# Mutating a minibinder against the flagellar chaperone FliS

The target is the bacterial flagellar secretion chaperone FliS.

Target sequence: MYAQNYARTYRANSILTASPGQLVLLLFDAALNSLAIARQACDHAPADPRQYEIVNAQLTKAQKIIAELQGTLNLEAGGDFARTMHQLYDYYDRRLVEANLRKQSAPIAEVERLLGEVRNAWSEMLRQQETSVPSPALHHVA

Starting binder: SDDDDDVANFNSEKAVELFYALMEMGADEEVTEEDVKEALKEKAPKKDRPVYFRLFKIFKRQFKAAKQ

Predicted starting complex, target first:
């Protein structure tokens, strides 16, 4: 309950005041949420064919968010990493296109896992920056 | 070495730059784990190096998959 409320509140505030690193994290989480919905819909679709409309919509949404993530990261990188980052995200996109064409959850789960690994490393990297700057208010235990 | 325990003035901008550098190193099949460990001595606080090294290995695996 409280964790869900904090995440929703945090997301709203982060959009208005987000650092570049926090914006990237929000984009990771939005893409992963759409992938999870698509994967679950794909798993239920044999019993409920209406789920295929959800699969298509959520995979399309995830692909658009991944493209925005690439654009955001390219702005932060200053250009030299754009080609390399594009290779990785192009791979994700190809797997999601395959999943949508074949209505298969396995390629969705693979991209979800791969993107999640990068997201978690990014989050840990940002968290370590916060602990490198002393903040007595953040260390108070009630 | 012992004098590499802290990188002065490490901040979020340097962390983002390091993230991109690790991605580039992971994409390059000629880069070894020892090359990365040496780079991290120059670029990251000692306490953070395990997280950054894991990030390199994540990228290395994913770029290998992407090229197949």
């Amino acid at each position: 309950m409280y964790a869900q409320n904090y995440a929703r509140t945090y997301r709203a505030n982060s959009i208005l005041t987000a650092s570049p690193g926090q914006l990237v994290l929000l984009l990771f989480d939005a893409a992963l949420n759409s992938l999870a919905i698509a994967r679950q819909a794909c798993d239920h679709a044999p019993a409920d064919p209406r789920q295929y409309e959800i699969v298509n919509a959520q995979l399309t949404k995830a692909q658009k968010i991944i493209a925005e993530l690439q654009g955001t990261l390219n702005l932060e990188a200053g250009g030299d990493f754009a080609r390399t980052m594009h290779q990785l995200y192009d791979y994700y996109d190809r797997r999601l296109v395959e999943a949508n064409l074949r209505k298969q959850s396995a390629p969705i789960a693979e991209v979800e896992r791969l993107l999640g690994e990068v997201r978690n490393a990014w989050s840990e990297m940002l968290r370590q920056q916060e602990t490198s700057v002393p903040s007595p208010a953040l260390h108070h235990v009630a | 070495s012992d004098d590499d325990d802290d990188v002065a003035n490490f901040n979020s901008e340097k962390a983002v730059e390091l993230f991109y550098a690790l991605m580039e190193m992971g994409a390059d099949e000629e880069v070894t784990e020892e090359d990365v460990k040496e780079a991290l001595k120059e670029k990251a606080p000692k306490k953070d190096r395990p997280v950054y090294f894991r990030l390199f290995k994540i990228f290395k695996r994913q770029f290998k998959a992407a090229k197949q």

All structures and binding effects described here were computed, and none was measured.

## The rim and core of the interface

The first mutant was F10Y/R54K. Binder F10, in a loop, lay against target Q129, while R54 only grazed target E124. Predicted affinity was essentially unchanged. Neither new side chain held a steady contact, suggesting that the old contacts mattered little. The starting design remained the parent, the design from which each mutant was made.

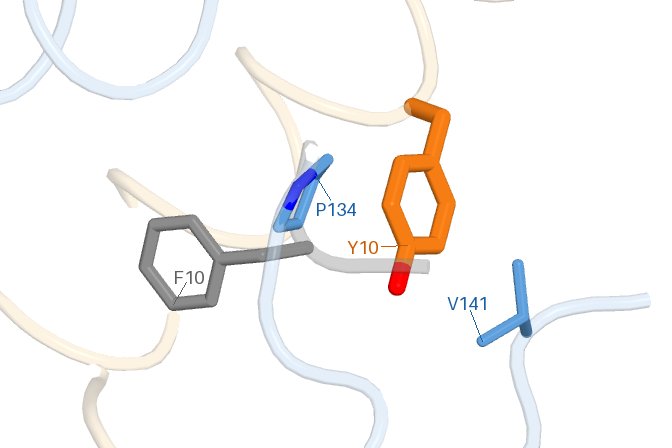
F10Y near target P134 and V141, with the old binder laid onto the new pose, the old side chain gray, the new one orange and target residues blue. Dashes in these pictures mark polar contacts in a single prediction; a bond that most other predictions lack is treated as absent in the text.

V16L/V51L/F63Y altered three hydrophobic contacts: V16 with target W122, V51 with E124 and Q128, and F63 with T84 and L88. It was predicted to impair binding. The mutant could not be placed reliably on the target. Every substitution added bulk, so crowding is plausible, though no single one can be blamed.

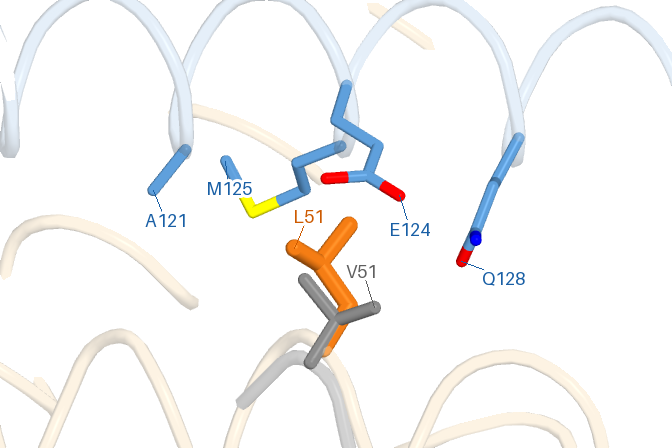
V51L beside target A121, E124, M125 and Q128.

In M23A/D48F/K67R, the original M23 of helix 2 touched target F81, T84 and M85. In helix 4, D48 met target Q128 and K67 brushed Q87. Predicted affinity rose, and this became the parent. A23 kept only F81, F48 rested on Q128, and R67 had no steady partner. Binder F59 gained target M85 and E24 hydrogen-bonded to the F81 backbone, although K47 lost its bond to S132. Alanine may have let the helices settle differently, or phenylalanine may have covered Q128 better than aspartate.

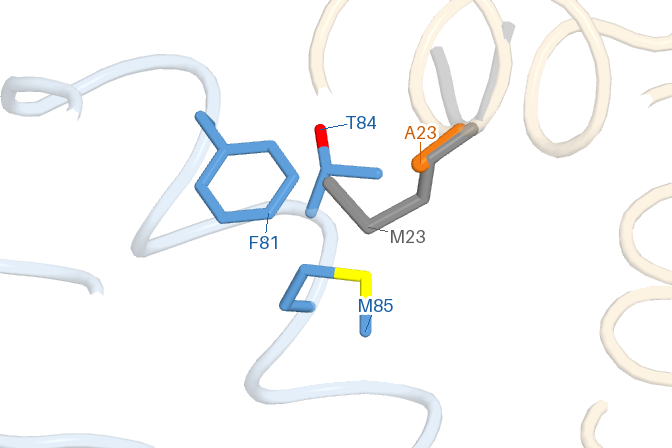
M23A facing target F81, T84 and M85.

## Around target Y91 and F81

Q62H/A66Y changed two helix 4 residues. Q62 touched target L88 and L114 and hydrogen-bonded to Y92, E117 and the L114 backbone; A66 met target Y91 and made a backbone hydrogen bond to R94. Predicted affinity fell sharply, and the modelled placement was unreliable. Histidine probably could not reproduce the reach and bonding geometry of glutamine, though the large tyrosine may have contributed.

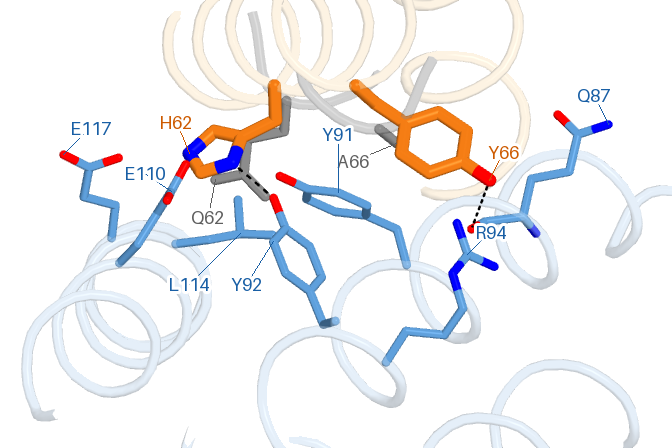
Q62H and A66Y among target Y91, Y92, R94, L114 and E117.

Y20V/E24Q turned to helix 2, where Y20 spanned target L73, E76, A77 and F81. E24 touched target D80, F81 and T84 and bonded to the F81 backbone. The pair was predicted to impair binding. V20 reached only A77 and F81, Q24 kept only T84, and binder A23 lost F81. Valine was probably too short to cover this patch, but the losses at position 24 could also have mattered.

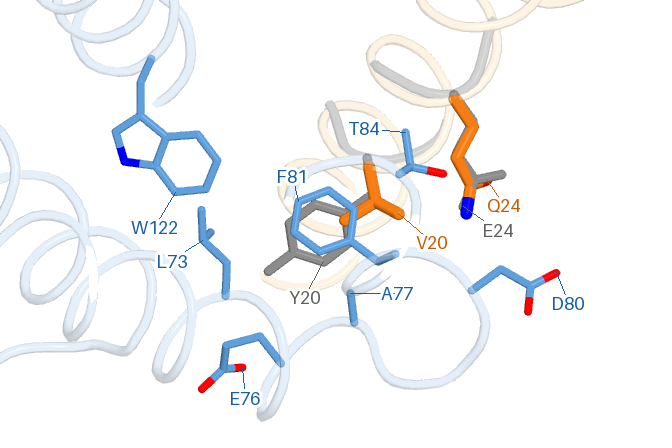
Y20V and E24Q opposite target L73, E76, A77, D80, F81 and T84.

D5E/A65I paired a helix 1 residue lacking steady contacts with an alanine lying against target Y91. Predicted affinity was higher, and both mutations were carried forward. E5 still had no partner and I65 still touched Y91, while binder A66 lost its bond to target R94. Isoleucine offers more nonpolar surface to an aromatic ring, which makes it the likelier contributor, although it was not tested alone.

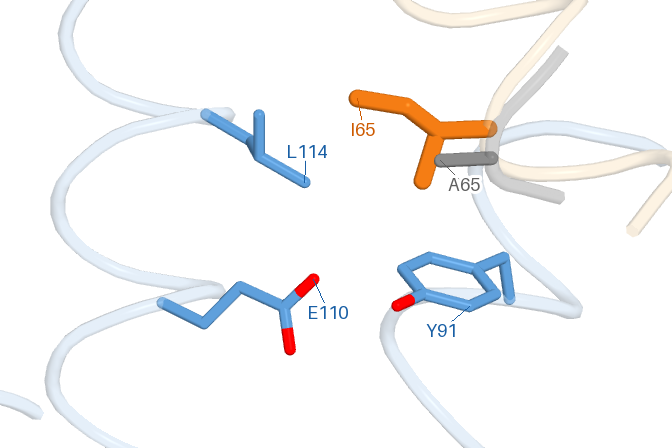
A65I near target Y91, E110 and L114.

Y20W/Y52F exchanged one aromatic for another at two sites. Y20 covered target L73, E76, A77 and F81 and bonded to the L73 backbone, while Y52 touched M125. Predicted affinity stayed about level, so the parent was retained. W20 kept the backbone bond and traded E76 for N74 and M85; F52 kept M125. Nearby contacts came and went. Both sites seemed to tolerate a different ring, and the Y52 hydroxyl looked dispensable.

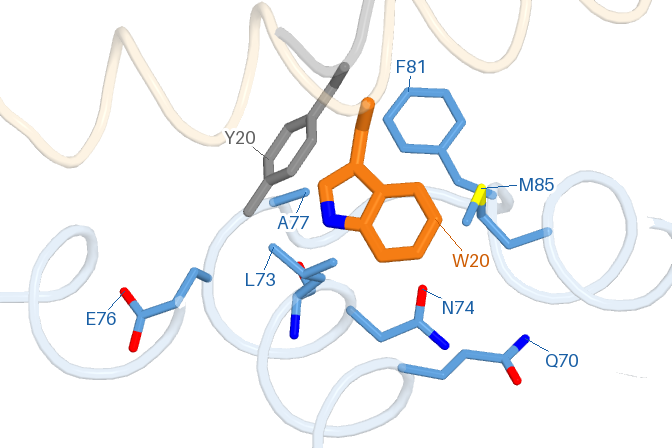
Y20W among target L73, N74, E76, A77, F81 and M85.

## Around target E117, W122 and Q129

F48Y/Q62E added a hydroxyl to the ring on target Q128 and put a charge on the residue bonded to target Y92, E117 and L114. This was predicted to impair binding severely. Y48 gained Q129 and a bond to the Q128 backbone. E62, however, kept only its Y92 hydrogen bond and its contact with L114, and sat close to the negative E117. Glutamate lacks the amide hydrogens that glutamine donates, so lost bonds and charge repulsion are the likely explanation.

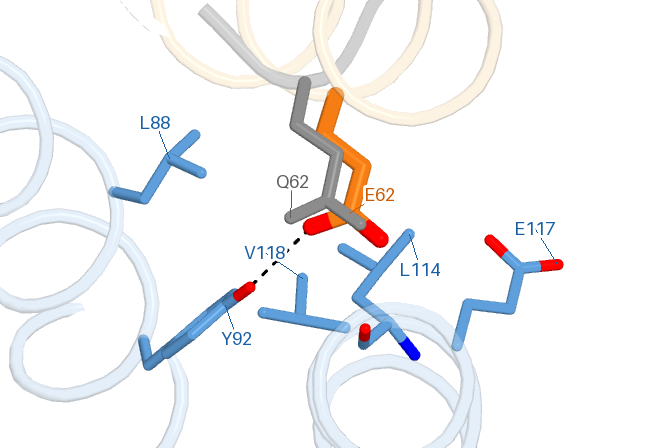
Q62E surrounded by target L88, Y92, L114, E117 and V118.

F19E/F48Y combined the same mutation opposite target Q128 with one at F19, which nestled against target V118, W122 and M125. Predicted affinity was far lower, with no dependable arrangement of the complex. Burying a carboxylate among nonpolar side chains is costly, so F19E is the natural suspect, although F48Y was never tried separately.

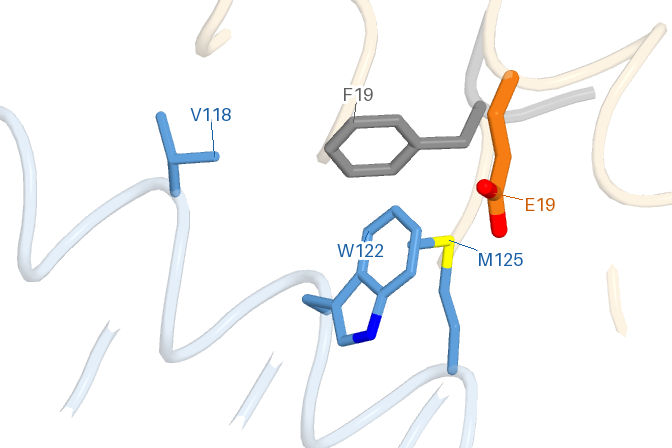
F19E facing target V118, W122 and M125.

V7L/S12G lay toward the binder's N-terminus, where V7 touched target S132 and the S12 backbone hydrogen-bonded to Q129. The mutant was predicted to impair binding. L7 had no steady contact and G12 only skimmed Q129. Besides these losses, glycine's flexibility may have loosened the start of helix 2.

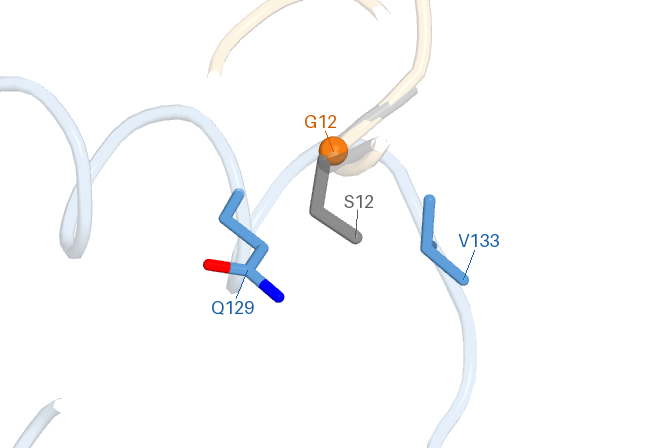
S12G near target Q129 and V133, with the old binder laid onto the new pose.

Y52K/Q62K put lysines in place of the ring on target M125 and the amide bonded to target Y92, E117 and L114. Predicted affinity dropped steeply, and the binder's position became uncertain. Lysine might seem a good partner for E117, but it cannot accept a hydrogen bond and probably fitted the site poorly. Losing the ring at position 52 may have added to the cost.

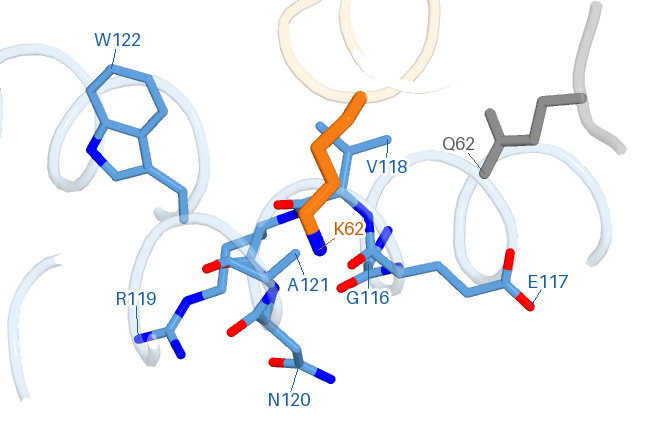
Q62K near target E117, V118 and A121, with the mutant laid onto the parent's pose.

F59Q/F63K replaced two phenylalanines on successive turns of helix 4. F59 contacted target M85 and L88, and F63 contacted T84, Q87 and L88. A large loss of affinity was predicted, and no trustworthy complex emerged. The two rings had shared L88, and polar replacements presumably could not bury that hydrophobic surface.

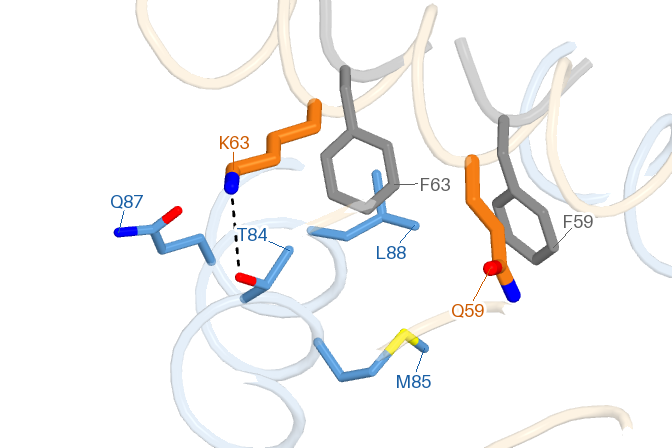
F59Q and F63K opposite target T84, M85, Q87 and L88.

V7F/S12H/R61Y introduced three rings. V7 had touched target S132, S12 had its backbone bond to Q129, and R61 formed a salt bridge with E117. Predicted affinity was lower. F7 found no steady partner, H12 only brushed target G21, L126 and Q129, and Y61 grazed L114. Binder I65 gained L114, but that apparently did not make up for trading specific polar interactions for glancing ones.

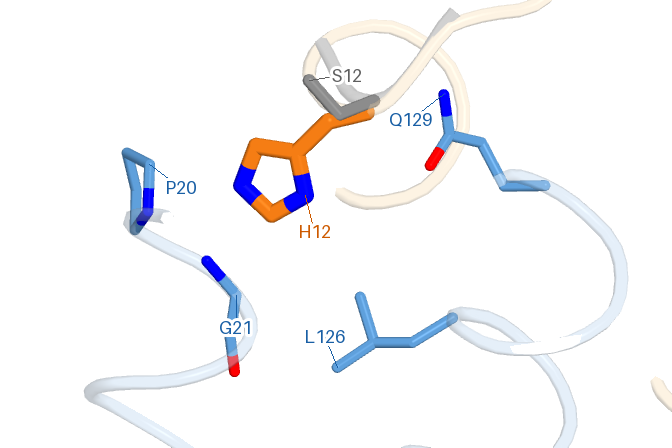
S12H near target P20, G21, L126 and Q129.

## Along helix 4 and its neighbors

F48I/F63Y altered the ring on target Q128 and the ring on T84, Q87 and L88. These mutations were predicted to impair binding. I48 still touched Q128, whereas Y63 kept T84 and Q87 but lost L88. Both mutants containing F63Y had lower predicted affinity, hinting that the hydroxyl keeps the ring from seating against the leucine, though each carried other changes.

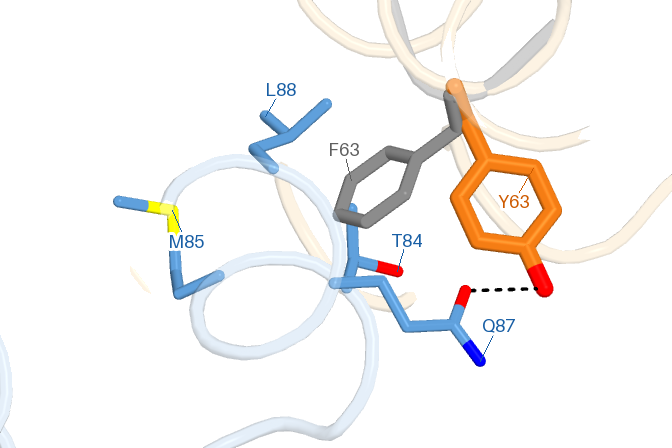
F63Y beside target T84, M85, Q87 and L88.

In A15D/I58R/R61Y, the old A15 sat against target M125, I58 lay along E117, and R61 paired with E117's charge. Predicted affinity was much lower, and the mutant could not be positioned with any certainty. Aspartate placed a charge at a nonpolar contact while R61Y again removed the salt bridge. If the new R58 compensated, it was evidently not enough.

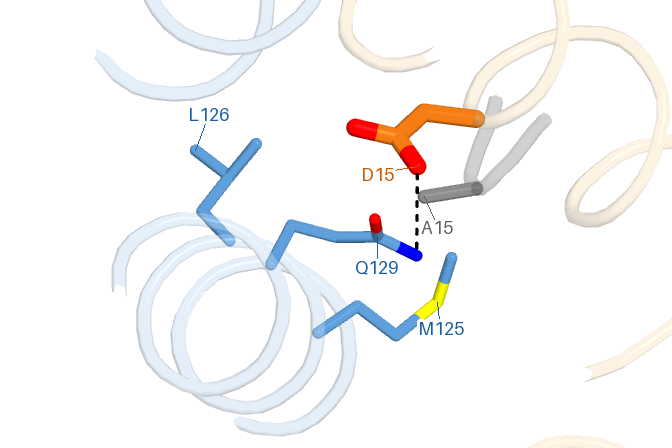
A15D near target M125, L126 and Q129.

F19E/Q62F made the contact with target V118, W122 and M125 charged, and the hydrogen-bonding partner of Y92, E117 and L114 nonpolar. It was predicted to impair binding heavily, leaving the geometry unresolved. Either mismatch could have sufficed, since a phenyl ring cannot supply glutamine's hydrogen bonds and glutamate is poorly suited to a hydrophobic patch.

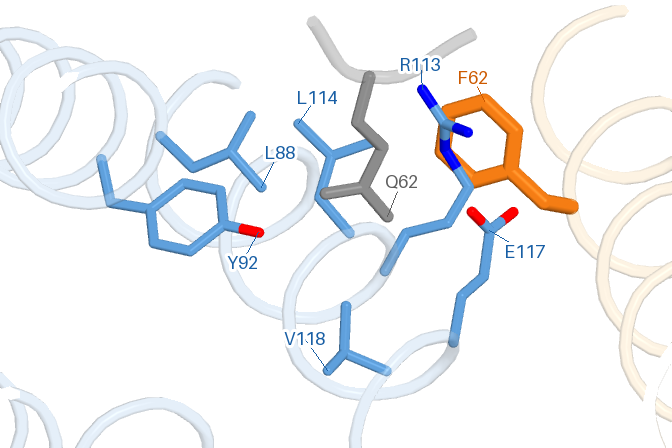
Q62F near target L88, Y92, L114 and E117, with the mutant laid onto the parent's pose.

A39L/A66M enlarged two alanines: A39 in helix 3 had no steady target contact, and A66 touched Y91. Predicted affinity was far higher, making this the new parent. L39 stayed out of the interface and M66 lay against Y91. Binder Y20 and A23 gained target M85, while Y20 lost A77 and its L73 backbone bond, and A23 lost F81. Flexible methionine may mold to the Y91 ring in a way the tyrosine tried earlier could not, though that mutant also carried Q62H. L39 might instead have helped the binder's own fold.

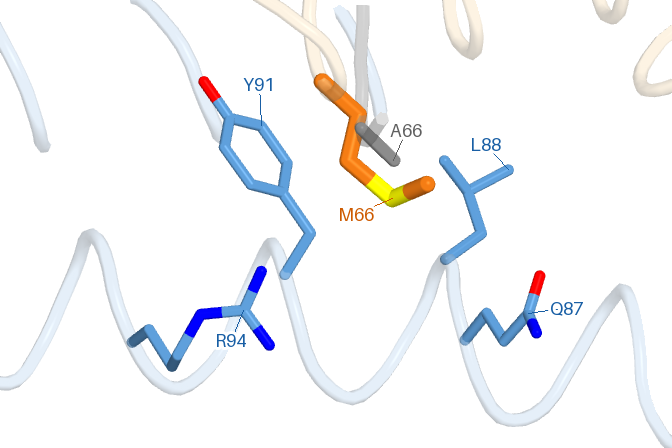
A66M among target Q87, L88, Y91 and R94.

S1D/L55I changed the N-terminal residue, which had no steady partner, and a helix 4 leucine that only grazed target A121. It was predicted to improve binding, and both mutations were kept. D1 made no steady contact and I55 still just skimmed A121, but binder F59 gained target V118. A subtle repacking is possible, although the contacts do not clearly explain the result.

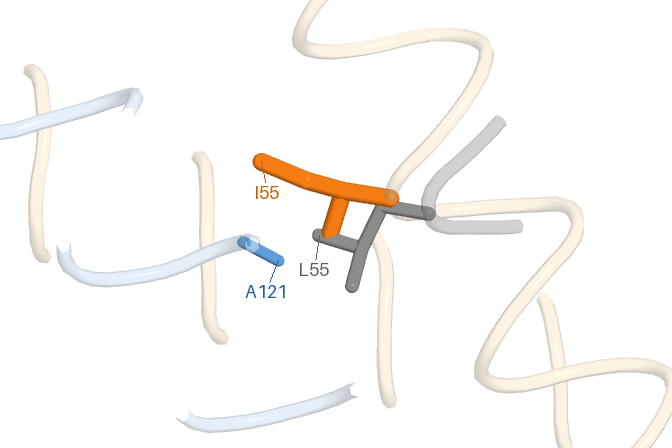
L55I beside target A121.

## What FliS wants from a binder

The best design was that last parent, carrying S1D/D5E/M23A/A39L/D48F/L55I/A65I/A66M/K67R. Its interface was modelled with confidence, and its predicted affinity was far above that of the starting design.

Final binder: DDDDEDVANFNSEKAVELFYALAEMGADEEVTEEDVKELLKEKAPKKFRPVYFRIFKIFKRQFKIMRQ

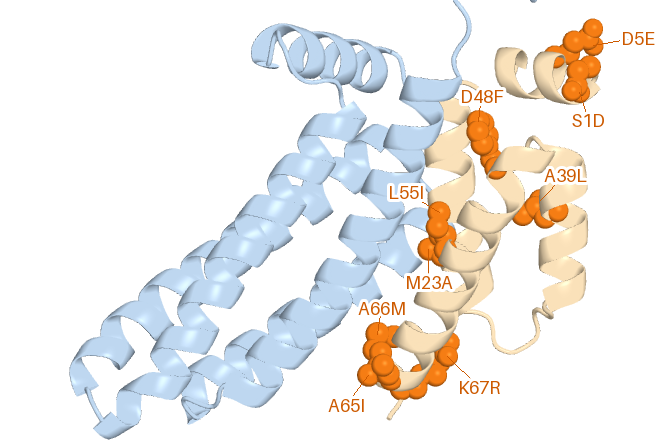
The final complex, with the target pale blue, the binder pale orange and the side chains that differ from the start as orange spheres.

The predictions favor a largely hydrophobic face built from binder helices 2 and 4. That means F19 against target W122 and M125, F59 and F63 around L88, a large aromatic at position 20 near L73, and tyrosine or phenylalanine at 52 against M125. They also favor A23 by target M85, F48 on Q128, and the larger nonpolar I65 and M66 near Y91, although each arrived with other mutations.

Within that face, the predictions favor glutamine at binder position 62, bonded to target Y92, E117 and the L114 backbone, with R61 alongside to pair with E117. Every mutant that replaced Q62 had far lower predicted affinity, whatever the accompanying mutation.

They argue against charged or polar residues at binder positions 15, 19, 59 and 63, even the hydroxyl of F63Y, and against shrinking Y20 or disturbing V7 and S12. Since every mutant combined changes, these preferences are firmest where several mutants agreed.